The target is the DUF2963 domain-containing protein of Strawberry lethal yellows phytoplasma.

Target sequence: MNYQKTFYYLDGKTKRFVVEYYPDGKLNKATWFHKDGKTINCIIEYNPKTGKKTKYTKYNPDGTVFNEIYYNPNGSIKTTKKILIIHKKTYPK

Starting nanobody, numbered sequentially along the chain: EVQLVESGGGLVQTGDSLRLSCAASGSISRFVQIAWFRQAPGKQRELVARVFIFGEIDYADFAKVRFTISRDTAKQTVYLQMSSLRPEDTAVYYCAVVSGRYDYWGQGTQVTVSS

This is the structural model for those sequences.
Amino acid sequence: MNYQKTFYYLDGKTKRFVVEYYPDGKLNKATWFHKDGKTINCIIEYNPKTGKKTKYTKYNPDGTVFNEIYYNPNGSIKTTKKILIIHKKTYPK
Amino acid sequence: EVQLVESGGGLVQTGDSLRLSCAASGSISRFVQIAWFRQAPGKQRELVARVFIFGEIDYADFAKVRFTISRDTAKQTVYLQMSSLRPEDTAVYYCAVVSGRYDYWGQGTQVTVSS
Repeated sequence: MNYQKTFYYLDGKTKRFVVEYYPDGKLNKATWFHKDGKTINCIIEYNPKTGKKTKYTKYNPDGTVFNEIYYNPNGSIKTTKKILIIHKKTYPK
Repeated sequence: EVQLVESGGGLVQTGDSLRLSCAASGSISRFVQIAWFRQAPGKQRELVARVFIFGEIDYADFAKVRFTISRDTAKQTVYLQMSSLRPEDTAVYYCAVVSGRYDYWGQGTQVTVSS
């Protein structure tokens, strides 16, 4: 069973990021929030064997994926995938 | 499983500088958070500075200008450079880290700043 630990801004109340660990204590992923402490900003995923980043996912404010960066085992960028937002037409009220 | 040993404390005068060291028994590049805390007699323990594995650094308001947290990953050591020390900085200073779901603390090093 994976475990989570939440880290806060200095106010001690607003979520800043949440890390998830594998049962052996190795880092699985980190989820970053915007300053509102609710909206996901990005997610970083890790290789449990090396501790290196494997993937970075940036999110749009509506929760859809903005872009993804994939990493080689040595930590260099392997691929960047930018996902354009397909805007649904909405009218503000 | 993680041992932390602080050093570098002592008796100094107002205006002096002092560098605290925290030697870790494991790789400090794997700690999600590395922090310095302090506790003066009769007061609650308070954050001085912290650095996250992701590179972000926070300082308490009293420390922003005068103190600097840093790391030497080759020596597995964390530092707190303190400048322009004041009697109000008198406290036991603790190194603390977050590794996995656990927090680890050193035994502390006394800093005493005289007038």

Every structure and binding outcome here is a computer prediction, not a measurement.

## Design 1: positions 54 and 100

We begin by mutating the nanobody's phenylalanine 54 to isoleucine and glycine 100 to arginine. Phe54, in CDR2, rests on the target's Phe17, Val19, Ala30, Trp32 and Tyr46. Gly100, in CDR3, makes a backbone hydrogen bond to target Tyr21.

Predicted binding is sharply reduced, so the starting design remains our reference. Ile54 reaches target Ile44 but loses Val19, Ala30 and Tyr46, while Arg100 trades the hydrogen bond for packing on Tyr3, Tyr21 and Gly25. Isoleucine may cover this broad patch poorly, though either mutation could be responsible.

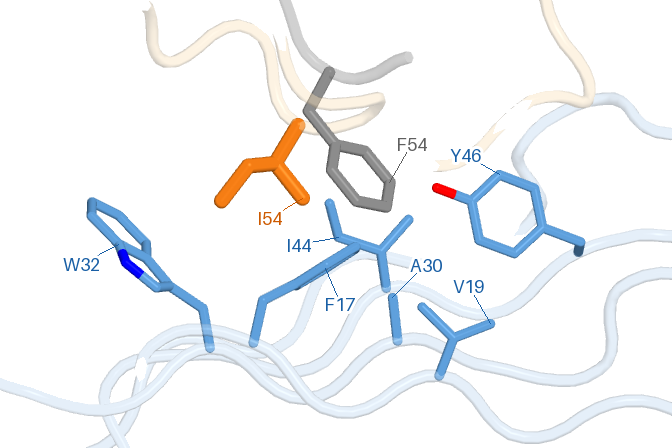
Phenylalanine 54 to isoleucine near target Phe17, Val19 and Trp32, with the old side chain gray, the new one orange and target residues blue. Each close-up shows one of several predicted models, with close polar atoms joined by dashes; the text follows the consensus of the predictions, so the two can differ.

## Design 2: positions 54, 58 and 100

Next come phenylalanine 54 to histidine, aspartate 58 to tryptophan and glycine 100 to phenylalanine. We have met two of these sites. The third, Asp58 in CDR2, touches target Leu10 and forms a salt bridge with Arg16.

The calculation strongly disfavors this design and finds no reliable binding arrangement. Plausible costs include a more polar ring on a hydrophobic patch, a lost charge pair and added bulk.

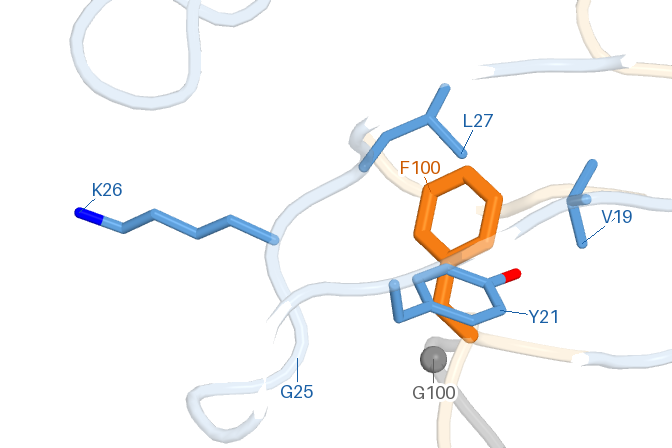
Glycine 100 to phenylalanine, laid onto the earlier design's pose, near target Tyr21, Gly25 and Leu27.

## Design 3: positions 50 and 54

Here we change arginine 50 to glycine and phenylalanine 54 to leucine. Arg50, in CDR2, hydrogen-bonds to the backbone of target Tyr8, although it lies near the similarly charged Arg16.

The pair is computed to be highly unfavorable, with no trustworthy placement. Glycine cannot replace that side-chain hydrogen bond, and leucine lacks Phe54's flat face. Either loss may matter.

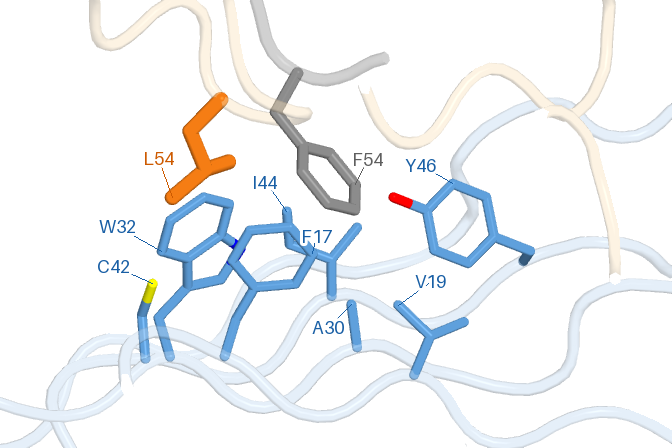
Phenylalanine 54 to leucine among target Phe17, Val19, Trp32 and Tyr46.

## Design 4: positions 52 and 101

Now take phenylalanine 52 to valine and arginine 101 to asparagine. Phe52, in CDR2, leans on target Arg16 and Phe17, and Arg101, in CDR3, on Tyr3.

Again, predicted binding is greatly reduced and the pose is uncertain. Both replacements are shorter and may fall short of their aromatic partners.

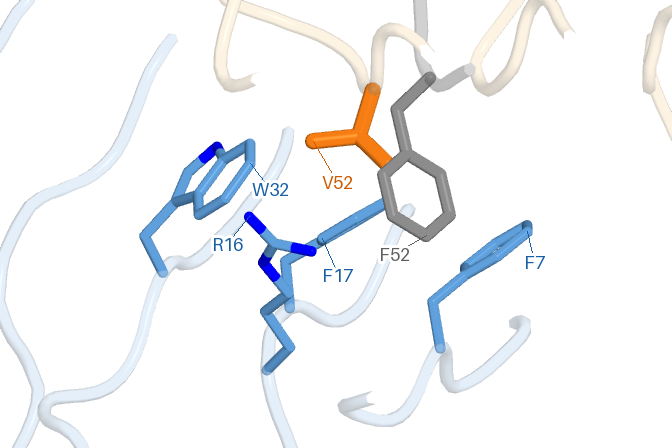
Phenylalanine 52 to valine beside target Arg16 and Phe17.

## Design 5: position 52

This design has one mutation, phenylalanine 52 to tryptophan, at that same contact with target Arg16 and Phe17.

It is strongly disfavored by the calculation. No dependable pose emerges, so we can only guess that the larger ring fits poorly among its present neighbors.

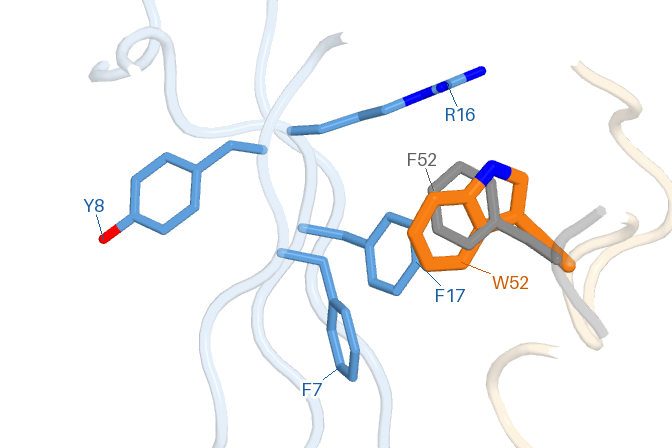
Phenylalanine 52 to tryptophan near target Phe7, Arg16 and Phe17.

## Design 6: position 101

Consider arginine 101 to leucine, where the arginine's only partner is target Tyr3.

Predicted binding is improved, and this becomes the reference. Leu101 keeps Tyr3 and adds the target's Gln4 and Tyr21. A compact hydrophobic side chain probably suits these tyrosines, and it removes a positive charge near target Lys5.

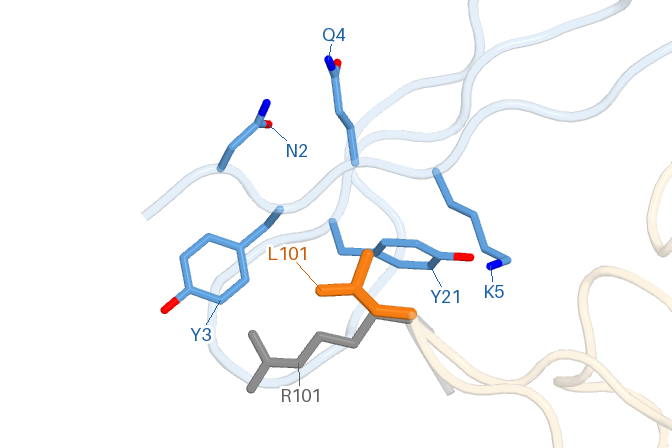
Arginine 101 to leucine beside target Tyr3, Gln4 and Tyr21.

## Design 7: positions 100, 101 and 103

Staying in CDR3, we make glycine 100 to leucine, leucine 101 to methionine and aspartate 103 to glutamate. Gly100 bonds to target Tyr21, Leu101 touches Tyr3, Gln4 and Tyr21, and Asp103 forms a salt bridge with Lys5.

The calculation finds this very unfavorable. Leu100 keeps the backbone bond and packs against Tyr21, but Met101 retains only Tyr21, and Glu103 has no lasting partner. Lost packing and the broken salt bridge are both likely costs.

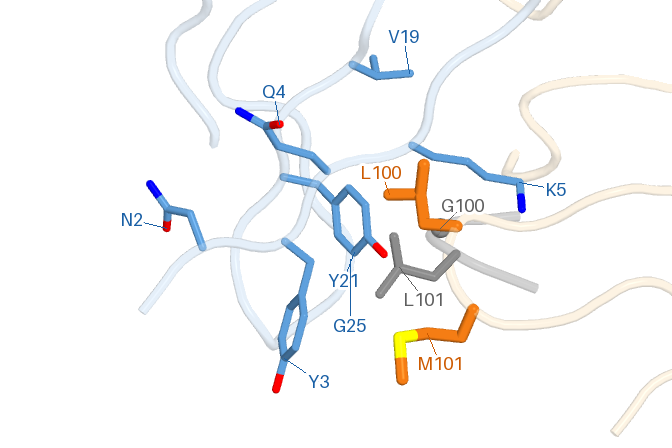
Glycine 100 to leucine and leucine 101 to methionine near target Tyr3, Lys5 and Tyr21.

## Design 8: positions 58 and 101

We pair aspartate 58 to glutamate with leucine 101 to arginine. Asp58 meets target Leu10 and Arg16, while Leu101 has its contacts with Tyr3, Gln4 and Tyr21.

A large reduction in binding is predicted. Glu58 preserves both partners, whereas Arg101 touches only Tyr3. Reversing design 6 probably explains part of the loss, but the longer acid may contribute too.

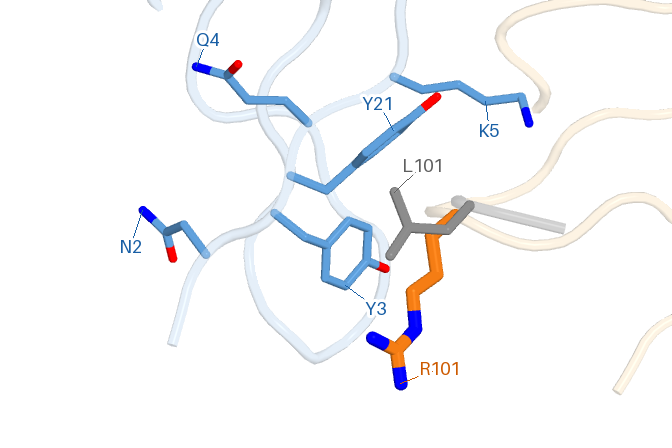
Leucine 101 to arginine near target Tyr3, Gln4 and Tyr21.

## Design 9: position 52

We return to phenylalanine 52 to tryptophan, now with Leu101 present. In this reference, Phe52 lies against target Phe7 and Phe17.

The mutation is computed to be strongly unfavorable. Trp52 keeps both partners, but its neighbors rearrange. The nanobody's Gln33 leaves target Phe7, its Phe54 exchanges Val19 for Ile44, and its Glu56 pairs with Arg16. The bigger ring may be disturbing the surrounding fit.

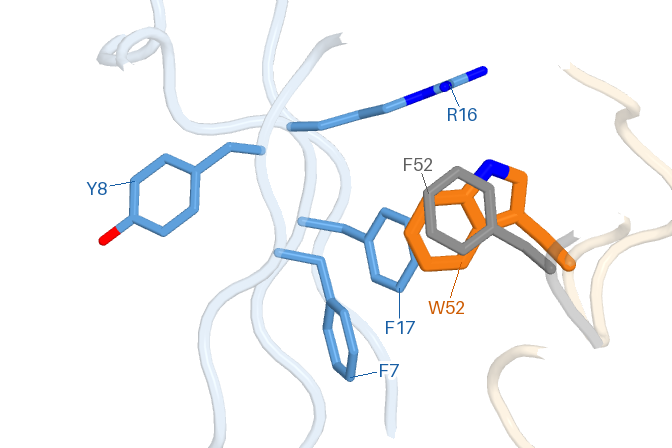
Phenylalanine 52 to tryptophan beside target Phe7 and Phe17.

## Design 10: position 58

With aspartate 58 to glutamine, we alter only the residue that touches target Leu10 and pairs with Arg16.

Predicted binding is much reduced. Gln58 still touches Leu10, but the salt bridge is gone. The nanobody's Glu56 picks up Arg16, apparently without compensating. This suggests that the negative charge matters specifically at position 58.

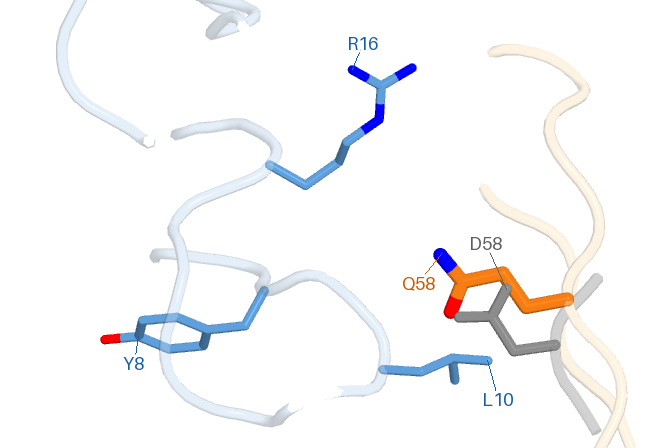
Aspartate 58 to glutamine near target Leu10 and Arg16.

## Design 11: positions 32 and 56

The mutations here are valine 32 to threonine and glutamate 56 to methionine. Val32, in CDR1, contacts target Phe7, Phe17 and Tyr21. Glu56, in CDR2, lies on target Trp32.

The calculation favors the pair, and both carry forward into a new reference. Thr32 keeps Phe7, gives up Phe17 and hydrogen-bonds to Tyr21. Met56 spreads across Arg16, Phe17 and Trp32, as suits a flexible nonpolar chain. Either gain may outweigh Leu101's loss of Gln4 and Tyr21.

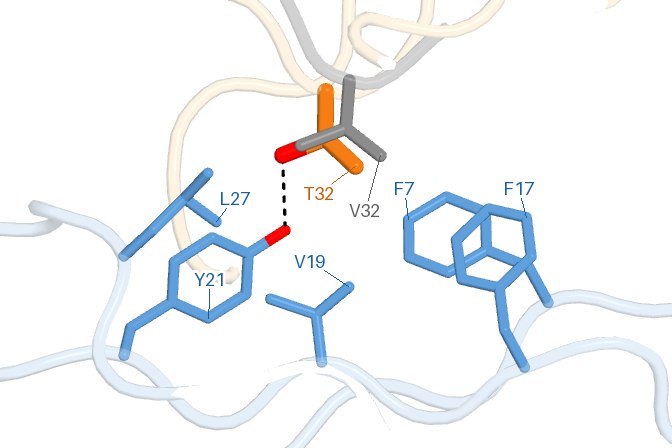
Valine 32 to threonine near target Phe7, Phe17 and Tyr21.

## Design 12: positions 30, 56 and 58

Now we have arginine 30 to tyrosine, methionine 56 to valine and aspartate 58 to glycine. Arg30, in CDR1, sits near the target's positive Lys26. Met56 covers target Arg16, Phe17 and Trp32, and Asp58 meets Leu10 and Arg16.

This combination is heavily disfavored by the calculation, and no convincing pose appears. Any relief of repulsion is probably outweighed by valine's shorter reach or the missing acid.

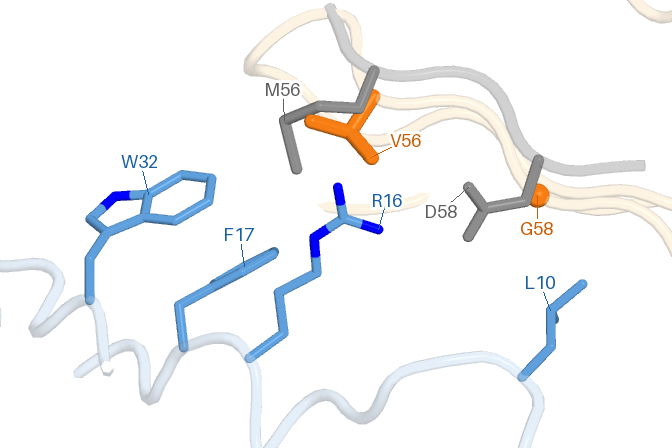
Methionine 56 to valine and aspartate 58 to glycine near target Leu10, Arg16, Phe17 and Trp32.

## Design 13: positions 33, 52 and 54

We combine glutamine 33 to methionine, phenylalanine 52 to tryptophan and phenylalanine 54 to tryptophan. Gln33, in CDR1, only grazes target Phe7. Phe52 touches Phe7 and Phe17, and Phe54 occupies the patch running from Phe17 to Tyr46.

Predicted binding is improved, and all three join the reference. Met33 has no persistent contact, and Trp52 keeps the same partners. Trp54 packs on target Phe17, Val19, Ala30 and Trp32 and hydrogen-bonds to Tyr46, which phenylalanine cannot do. The nanobody's Ile53 gains Leu27 and its Leu101 regains Gln4 and Tyr21, although Gly100 loses its bond. Trp52 was disfavored twice before, so its changed surroundings probably matter.

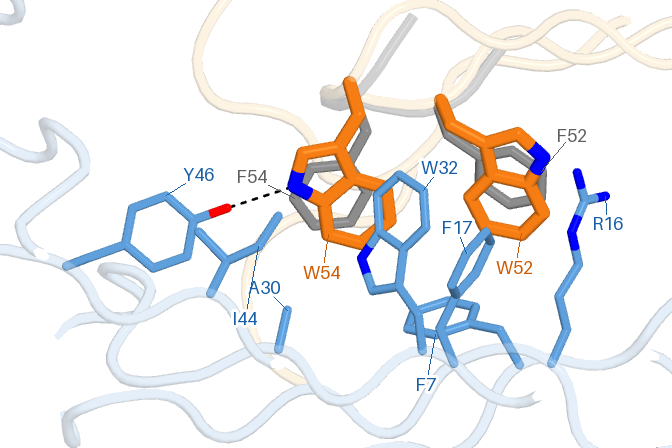
Phenylalanine 52 to tryptophan and phenylalanine 54 to tryptophan near target Phe7, Phe17, Trp32 and Tyr46.

## Design 14: positions 50, 56 and 58

Next are arginine 50 to serine, methionine 56 to isoleucine and aspartate 58 to alanine. These residues respectively engage the target's Tyr8 backbone, its Phe17 and Trp32, and its Leu10 and Arg16.

The result is computed to be very unfavorable, and the nanobody cannot be placed with confidence. Removing two polar anchors together is a likely cause, though branching at position 56 may also hurt.

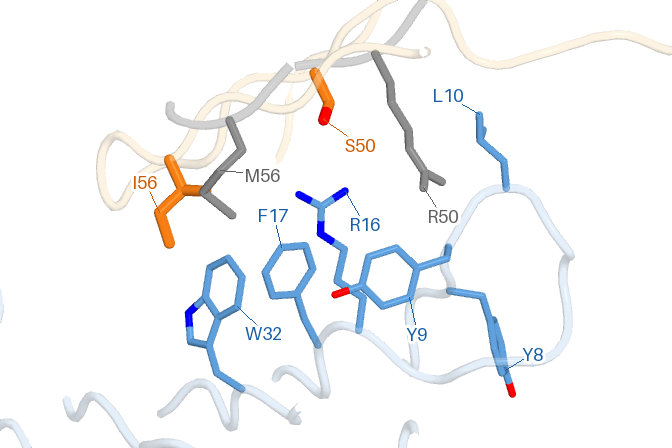
Methionine 56 to isoleucine and arginine 50 to serine near target Tyr8, Arg16, Phe17 and Trp32.

## Design 15: position 52

Take tryptophan 52 to phenylalanine alone, at the contact with target Phe7 and Phe17.

Predicted binding is reduced. Phe52 keeps both partners, and the nanobody's Met33 now touches Phe7, so the contacts do not explain the loss. Still, this isolates a predicted benefit of Trp52 in this setting, opposite to designs 5 and 9.

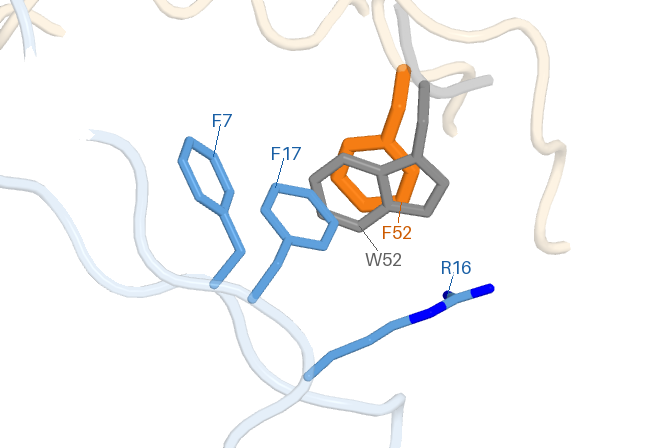
Tryptophan 52 to phenylalanine beside target Phe7 and Phe17.

## Design 16: positions 54, 59 and 101

Here we make tryptophan 54 to phenylalanine, tyrosine 59 to glutamate and leucine 101 to phenylalanine. Trp54 covers its patch and bonds to target Tyr46, Tyr59 in CDR2 just brushes Leu10, and Leu101 touches Tyr3, Gln4 and Tyr21.

The calculation disfavors this design. Phe54 loses the hydrogen bond, Glu59 remains peripheral, and Phe101 exchanges Tyr21 packing for a backbone bond to Lys5. The nanobody's Gly100 recovers its bond, but Ile53 leaves target Leu27. The lost Tyr46 bond is one plausible cause among several.

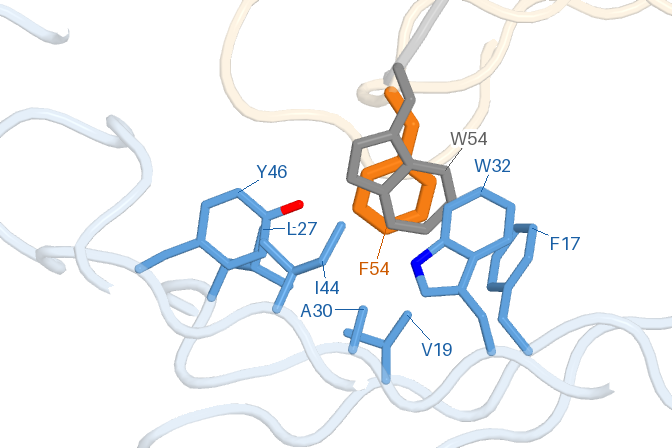
Tryptophan 54 to phenylalanine among target Phe17, Trp32 and Tyr46.

## What this target wants

The best overall is design 13, with a confidently modelled interface and predicted binding far above the start. It carries Thr32, Met33, Trp52, Trp54, Met56 and Leu101.

Final sequence: EVQLVESGGGLVQTGDSLRLSCAASGSISRFTMIAWFRQAPGKQRELVARVWIWGMIDYADFAKVRFTISRDTAKQTVYLQMSSLRPEDTAVYYCAVVSGLYDYWGQGTQVTVSS

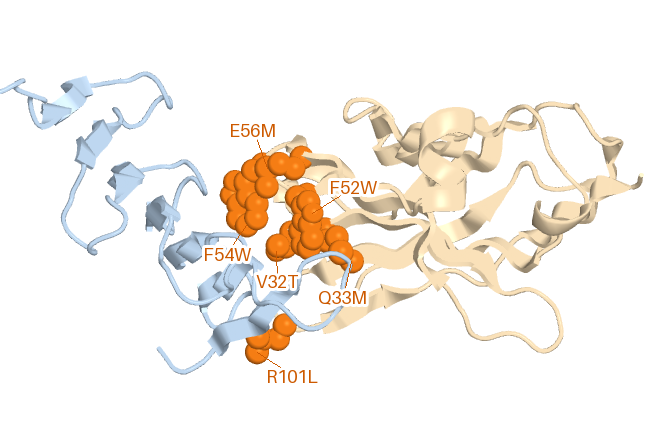
The final complex, with the target pale blue, the nanobody pale orange and side chains that differ from the start as orange spheres.

The predictions favor large nonpolar CDR2 side chains over the target's aromatic strands: Trp54 on the patch around Phe17 and Trp32, bonding to Tyr46, with Met56 alongside. Trp52 against Phe7 and Phe17 is favored only in the later setting, so judge it together with its neighbors. They also favor leucine over arginine at 101, beside target Tyr3 and Tyr21. The nanobody's Ile53 and Val98 add packing, but neither was varied.

Around this core, the favored design keeps polar links from nanobody to target: Thr32 to Tyr21, Arg50 to the Tyr8 backbone, Asp58 to Arg16 and Asp103 to Lys5. The clearest thing to avoid is neutralizing position 58. The predictions also argue against shrinking residues 50, 52, 54 or 56, enlarging Gly100 and lengthening Asp103, though most of that evidence comes from combined mutations.